# A helical minibinder against the UmuC domain of yeast REV1

REV1 of Saccharomyces cerevisiae is a DNA repair protein that helps replication pass damaged bases. The site on its UmuC domain consisted of largely hydrophobic strands, bordered by loops and a stretch of helix.

Target sequence: IFHIDFDCFFATVAYLCRSSSFSACDFKRDPIVVCHGTKNSDIASCNYVARSYGIKNGMWVSQAEKMLPNGIKLISLPYTFEQFQLKSEAFYSTLKRLNIFNLILPISIDEAVCVRIIPDNIHNTNTLNARLCEEIRQEIFQGTNGCTVSIGCSDSLVLARLALKMAKPNGYNITFKSNLSEEFWSSFKLDDLPGVG

Starting 92-residue binder: SPKLMFIRNILASAVRRLNQEFVGDPDTPNGREFIRQLRKARSLEEWEEPIEKLEDYLLEENKDDPDKRGLIRKIIKVLLEILKELFAIILN

Folding the sequences together gives this model.
């Protein structure tokens, strides 16, 4: 099972489709949010630069501005609903074109659960699944013209969701039941580190 | 209900993909009938029978291919497991 999710969908798409008035804006440097364009509006999405300052989805824009150090400006981008739909269509078209999944389950505009069944006569290895995750992420980045995704890969949906949380942002994680003893031992060795997230 | 429509759309996507893979046509009269039956269902329990009928149909269409029959059973099992999880999320 491959659980595939955009890292910060609205923020990424709004950035890629930004007007020339935002030409100096840089997604890797600047804290970026998507909102309805007023200080009294809720943040719909924020990039990982913004998240590094403690900014979260659902905050008031005015609250988020107060979390930034002096000299750092919050960049507010408008909704680009038509472009959100086009990028989602490109995402799902890419998943279909790869032709490696037995099922493609559209969870939302920016999230899919994909199933690939490995034949019994082929070794299912973390090396094979890592190459698939890298290919899927690269093809989605190309097909959406700049959107990044994260992938959780496992033999169950519960573990794939956990692996996805561990993979974010812009990565992948492979966690199978057969490997839980190694991951359990690693987690057990970290028991003296409360709140390690 | 928007939540039931969401799951129905997921199942319709699954039916079309399975018919394309195992029957060679994503849009068959039998595929449309399975989607119609799935749209009537309102719970996981009511979806089990149509999904089992879909499995039986796919197995019969591949009665001479043991590898595809094995694959069909695995896929349907995973689909039902995913549906149980999605229902847990939606009803939460």
């Amino acid at each position: 099972i491959f659980h595939i999710d955009f890292d910060c969908f609205f923020a990424t798409v709004a950035y890629l489709c930004r007007s020339s008035s935002f030409s100096a804006c840089d997604f890797k440097r600047d804290p970026i949010v998507v909102c309805h364009g007023t200080k009294n509006s809720d943040i719909a999405s924020c990039n990982y630069v913004a998240r590094s300052y403690g900014i979260k989805n659902g905050m008031w824009v005015s609250q988020a501005e107060k979390m930034l150090p002096n000299g750092i400006k919050l960049i507010s981008l408008p909704y680009t609903f038509e472009q959100f739909q086009l990028k989602s269509e490109a995402f799902y078209s890419t998943l279909k074109r790869l032709n490696i999944f037995n099922l493609i389950l559209p969870i939302s505009i920016d999230e899919a659960v994909c199933v690939r069944i490995i034949p019994d006569n082929i070794h299912n290895t973390n090396t094979l699944n890592a190459r698939l995750c890298e290919e899927i992420r690269q093809e989605i980045f190309q097909g959406t013209n700049g959107c990044t995704v994260s992938i959780g890969c496992s033999d169950s949906l519960v573990l794939a969701r956990l692996a996805l949380k561990m993979a974010k942002p812009n990565g992948y994680n492979i966690t199978f039941k057969s490997n839980l003893s190694e991951e359990f031992w690693s987690s057990f060795k970290l028991d003296d580190l409360p709140g390690v997230g | 209900s928007p939540k039931l429509m969401f799951i129905r759309n997921i199942l319709a996507s699954a039916v079309r993909r399975l018919n394309q893979e195992f029957v060679g046509d994503p849009d068959t009269p039998n595929g449309r009938e399975f989607i119609r039956q799935l749209r009537k269902a309102r719970s996981l329990e009511e979806w089990e029978e149509p999904i089992e009928k879909l499995e039986d149909y796919l197995l019969e269409e591949n009665k001479d291919d043991p590898d595809k029959r094995g694959l069909i059973r695995k896929i349907i099992k995973v689909l039902l497991e995913i549906l149980k999880e999605l229902f847990a999320i939606i009803l939460n």

The binder faced this site with helices 1 and 4. Helix 1 lay along the target strand from L103 to I107, while helix 4 reached from target I117 and D120, across V115, to L157 and R161. None of these binders was made or assayed; all structures and effects on binding were computed. Each candidate carried mutations in the template, the best binder up to that point.

## Helix 4 and the hydrophobic strands

The first candidate combined L18→T with E85→Y, and its predicted affinity was lower. In the template, L18 rested on target L103, and E85 lay against target L157 while forming a salt bridge with R161. Shrinking a hydrophobic side chain and removing a charge could both have been costly, but the candidate could not be placed reliably on the target, so its own contacts were unknown.

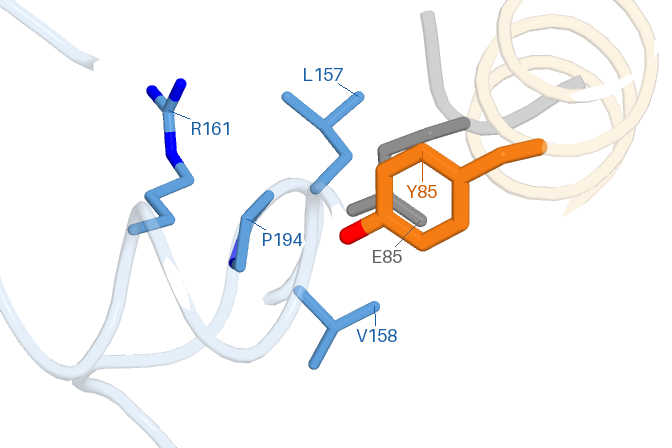
Binder mutation E85→Y, with the old side chain in gray, the new one in orange, and target L157, V158, R161 and P194 in blue. Here and below, any dashes link polar atoms that lie close in one sampled model; some don't hold up in repeat predictions, and the text doesn't count them.

With K74→R and V78→K, predicted affinity rose, and this candidate became the template. R74 kept the contact with target I117 and the salt bridge to D120, adding a hydrogen bond to the I118 backbone. K78 still touched target V115, but also reached I1 and the backbone of D155. Lysine plausibly suited this position because its methylene groups can cover nonpolar surface while its amine donates a hydrogen bond, although neither mutation was isolated.

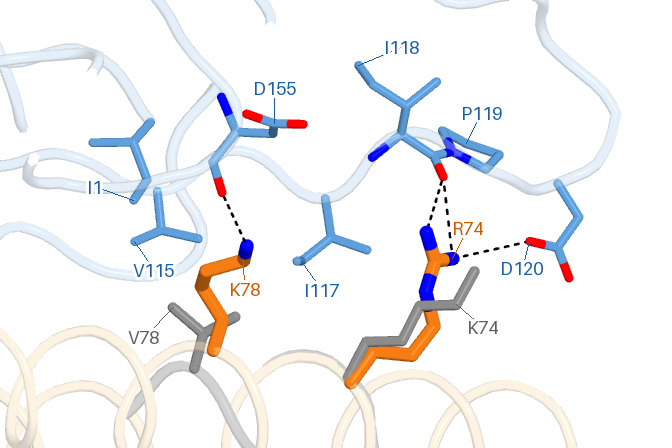
Binder mutations K74→R and V78→K, with target I1, V115, I117, I118, D120 and D155.

## The strand edge beside binder position 17

R17→W, L86→I and N92→Y were together disfavored by the calculation. R17 had hydrogen-bonded to the backbone of target F101 and N102; tryptophan kept only the N102 bond, while lying against K96, L103 and I104. Binder I86 met target L157 as leucine had, and Y92 merely grazed target L193. Binder I89 gained contacts, so the pattern gave no clear explanation for the decline.

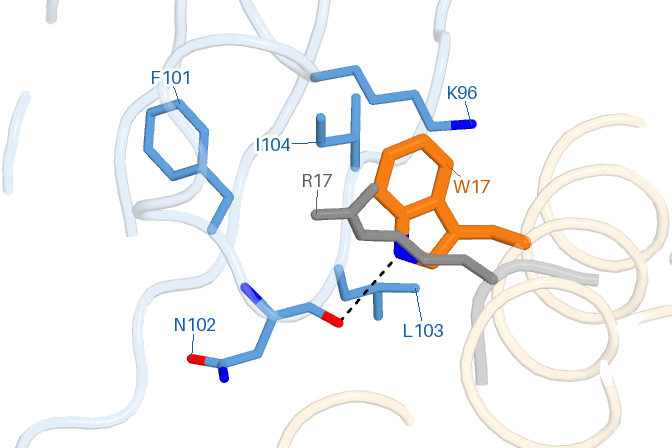
Binder mutation R17→W beside target K96 and F101 to I104.

Predicted affinity was far higher with R17→Q, K40→E and R74→K, all of which were carried forward. Q17 stayed against target L103 and I104, but bonded to the backbone of I104 instead of F101 and N102. Binder position 40 had no lasting target contact, and K74 gave up the bond to target I118 while retaining I117 and D120. An amide pairs well with exposed strand backbone, making Q17 a likely, though unproven, contributor.

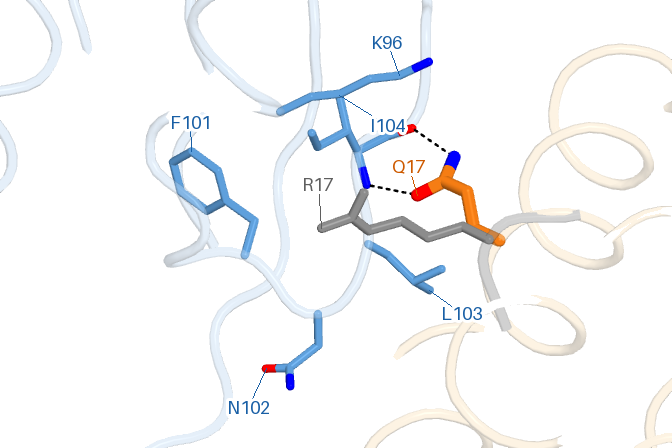
Binder mutation R17→Q beside target K96 and F101 to I104.

## The surface from target L103 to I107

The pair F6→Y and I75→Q was predicted to impair binding severely. Y6 remained on target I107 and added a hydrogen bond to its backbone. I75 had covered target N102 and L103, whereas Q75 lay against N102 and I117. Binder Q17 and L79 also lost touch with L103, suggesting that a polar residue at position 75 disrupted the hydrophobic cover over this leucine.

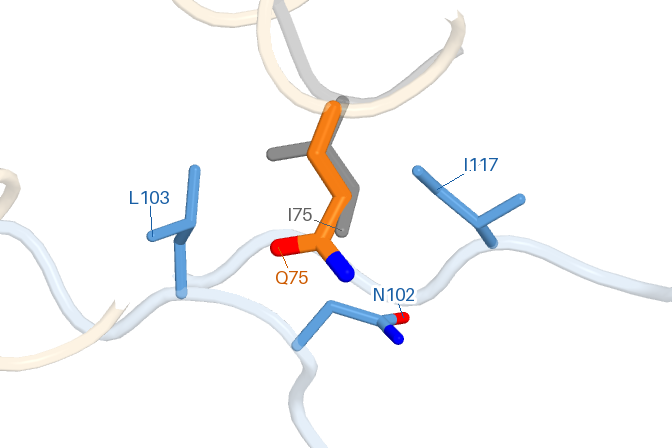
Binder mutation I75→Q with target N102, L103 and I117.

When I10→V was paired with K74→N, predicted affinity fell. The smaller V10 still touched target L105. N74 stayed beside target I117 but, being neutral, could not preserve the salt bridge to D120. Binder L79 also came away from target L103 and L105, so lost charge pairing, looser packing or both could have been responsible.

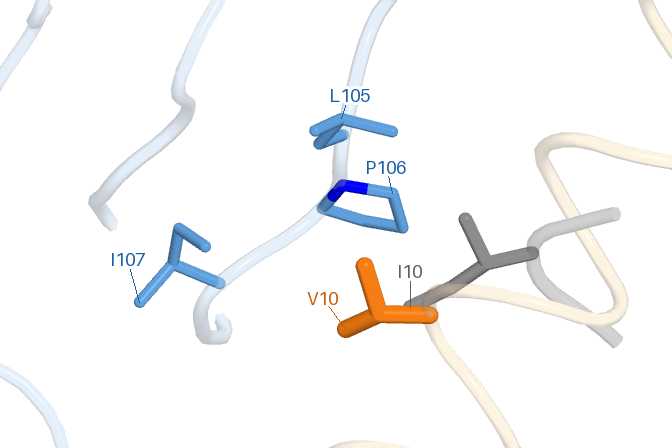
Binder mutation I10→V next to target L105, P106 and I107.

A candidate bearing I10→W, E85→N and I89→L had much lower predicted affinity. Where isoleucine had touched target L105, W10 also reached P106 and V113 and bonded to the strand backbone. Yet binder S13 and L79 lost their contacts with that strand, as though the bulky indole had pushed them away. N85 only brushed target L157, giving up the backbone bonds from E85 to L157 and V158, and residue 89 shifted from target R161 to P194 and G195.

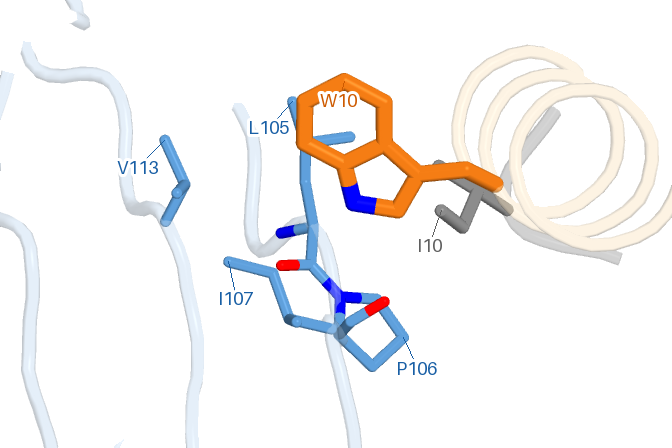
Binder mutation I10→W with target L105, P106, I107 and V113.

## Between target I1, V115 and D155

The combination of K74→R and K78→A was predicted to be deleterious. R74 again bonded to the backbone of target I118, but A78 scarcely reached V115 and lost I1 and D155 altogether. Binder I75 also left target L103. Whatever arginine contributed, it apparently did not offset the shortening of residue 78.

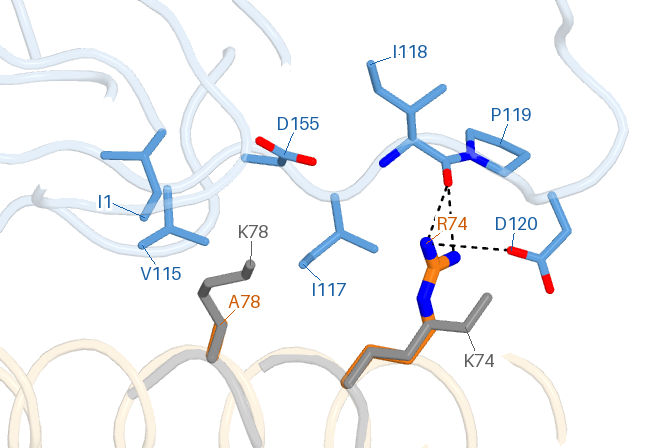
Binder mutations K74→R and K78→A, with target I1, V115, I117, I118, D120 and D155.

E21→K, E33→K and K78→V lowered predicted affinity. Neither glutamate had engaged the target steadily, and of their replacements only K21 grazed it, at N102. V78 preserved the nonpolar contacts with target I1 and V115 but could not bond to the D155 backbone. This hinted that the amine of lysine mattered, although the two charge reversals may also have contributed.

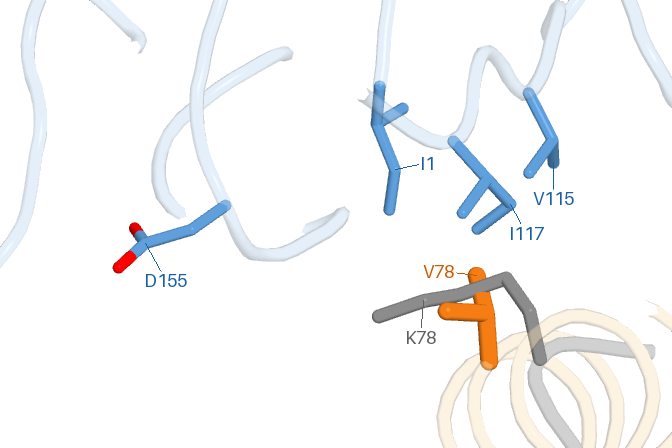
Binder mutation K78→V among target I1, V115, I117 and D155.

With Q37→E and K78→A, predicted affinity fell slightly. Binder position 37 had no stable target contact in either form, while alanine again surrendered target I1 and D155 and kept only a faint touch on V115. The direction agreed with the other replacements of K78, but the small effect suggested that lysine was helpful rather than indispensable.

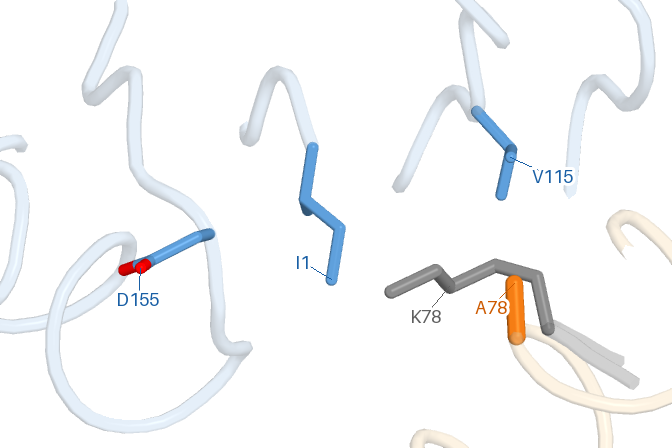
Binder mutation K78→A among target I1, V115 and D155.

## The rim of the site

The calculation slightly disfavored M5→R with I89→E. Binder residue 5 stayed out of the interface. I89 had leaned on target R161; E89 formed a salt bridge with it and touched P194 and G195, while binder Q17 lost its packing against target I104. An exposed ion pair often barely repays the cost of shedding water, which may explain why this one brought no net gain.

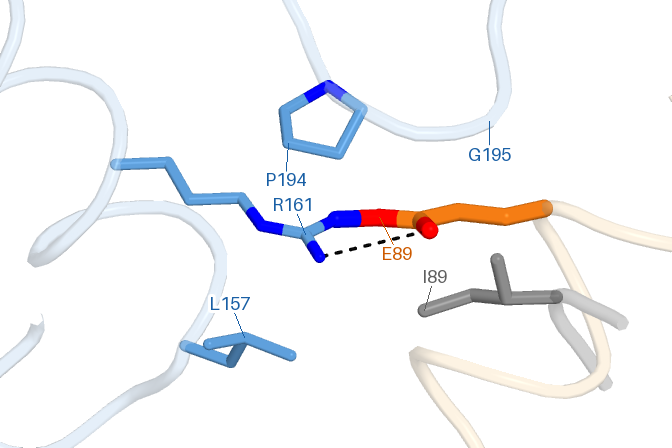
Binder mutation I89→E near target L157, R161, P194 and G195.

F6→K with G70→K was predicted to improve binding, and both entered the template. K6 lay against target I107 as phenylalanine had, and also hydrogen-bonded to its backbone, so that contact did not require an aromatic ring. K70 formed a salt bridge with target D120, where glycine had offered no side chain. Either new polar interaction could have supplied the gain.

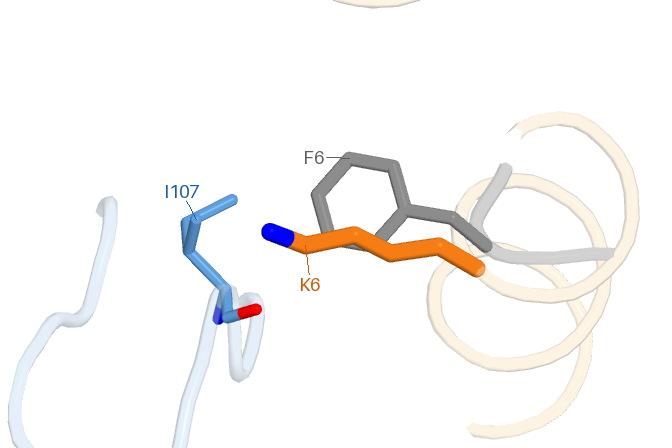
Binder mutation F6→K beside target I107.

Taken together, I82→L, E85→N and N92→S were predicted to be neutral, and the template was retained. L82 kept target I1 but traded L105 for V113 and L157. N85 touched target L157 without the backbone bonds of glutamate, and S92 lost a marginal contact with target V196. The salt bridge from binder K70 also disappeared, while I89 gained target P194; new packing may have balanced the losses.

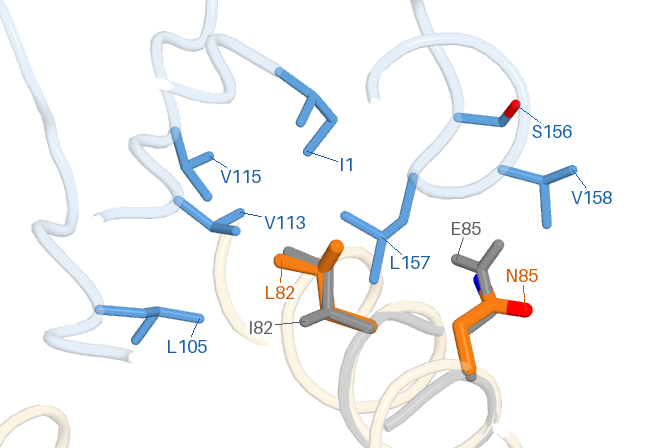
Binder mutations I82→L and E85→N, with target I1, L105, V113, L157 and V158.

## The target loop from I117 to D120

Predicted affinity rose with R8→A, K74→R and F87→V, giving a new template. R74 added the bond to the backbone of target I118 while holding I117 and D120, as its branched guanidinium group allows. Binder positions 8 and 87 made no persistent target contact, but could have acted through the binder's own fold. Since binder K6 and E85 lost backbone bonds to target I107 and V158, the contacts explained the gain only in part.

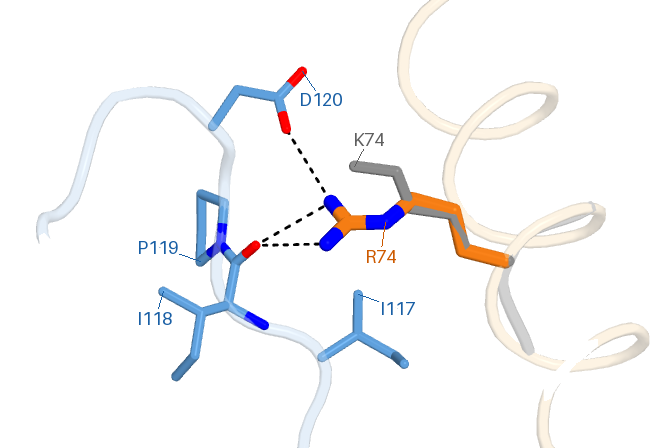
Binder mutation K74→R at target I117, I118, P119 and D120.

For R74→Y combined with K78→V, predicted affinity was lower. Y74 kept target I117 but lost the I118 hydrogen bond and the D120 salt bridge. V78 kept target V115 but lost I1 and D155. Nonpolar contact alone seemed a poor substitute for long basic side chains that could both pack and bond.

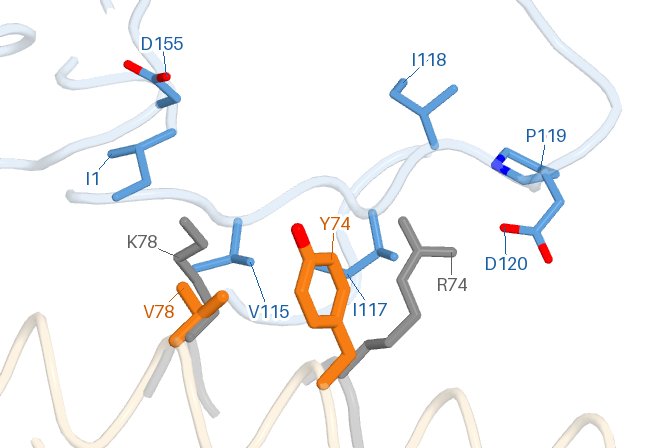
Binder mutations R74→Y and K78→V, with target I1, V115, I117, I118, D120 and D155.

## Around target N102

Q17→Y and I89→Y left predicted affinity about the same and were not adopted. Y17 covered target N102, L103 and I104, with its backbone hydrogen bond going to F101 instead of I104. Y89 kept target R161 and exchanged P194 for G195, V196 and G197. The broader aromatic contacts seemed to offer no net advantage, though opposing effects could have cancelled.

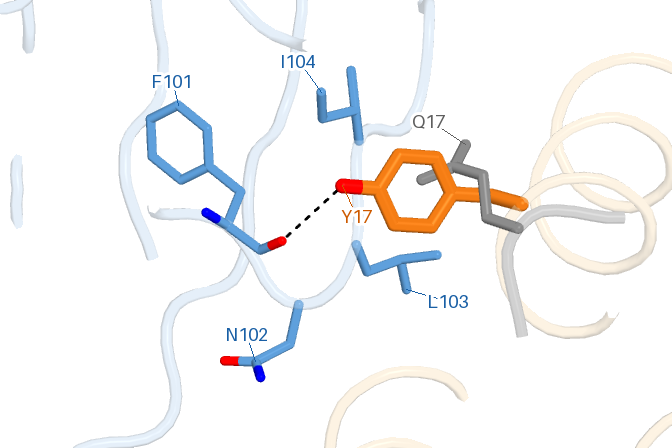
Binder mutation Q17→Y along target F101, N102, L103 and I104.

The calculation was essentially indifferent to E21→K with Q37→E, so the template stood. K21 made glancing contact with target N102, where glutamate had made no steady one, and binder residue 37 remained outside the interface. This was consistent with both positions being peripheral.

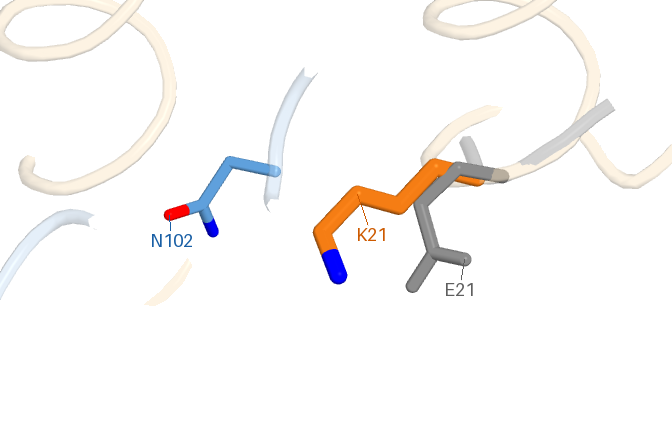
Binder mutation E21→K near target N102.

## The interface as a whole

The best binder was the template formed by R8→A, K74→R and F87→V. Its predicted affinity was far higher than that of the starting binder, and its interface was modelled with confidence. In all, it differed from the start by F6→K, R8→A, R17→Q, K40→E, G70→K, K74→R, V78→K and F87→V.

Final sequence: SPKLMKIANILASAVRQLNQEFVGDPDTPNGREFIRQLREARSLEEWEEPIEKLEDYLLEENKDDPDKRKLIRRIIKKLLEILKELVAIILN

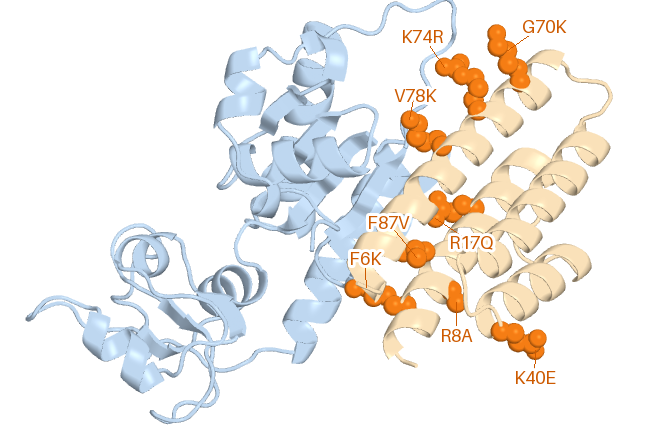
The final complex, with the target in pale blue, the binder in pale orange, and side chains that differ from the start as orange spheres.

The predictions favored a hydrophobic center, with binder I10, L18, I75, L79, I82 and L86 covering target L103, L105 and I107. Around it, they favored side chains able to pack and bond to exposed backbone: Q17 at target I104, K78 at D155 and, less decisively, E85 at L157. Target D120 was best matched by basic residues at binder positions 70 and 74, although the choice between lysine and arginine at 74 was never isolated. Lysine served at position 6, and isoleucine sufficed at 89.

The mutations to avoid, each judged only in combination, were tryptophan at binder position 10 or 17, a polar residue at 18 or 75, and an uncharged one at 74 or 78. Added hydrogen bonds did not raise predicted affinity in candidates that also lost packing on target L103.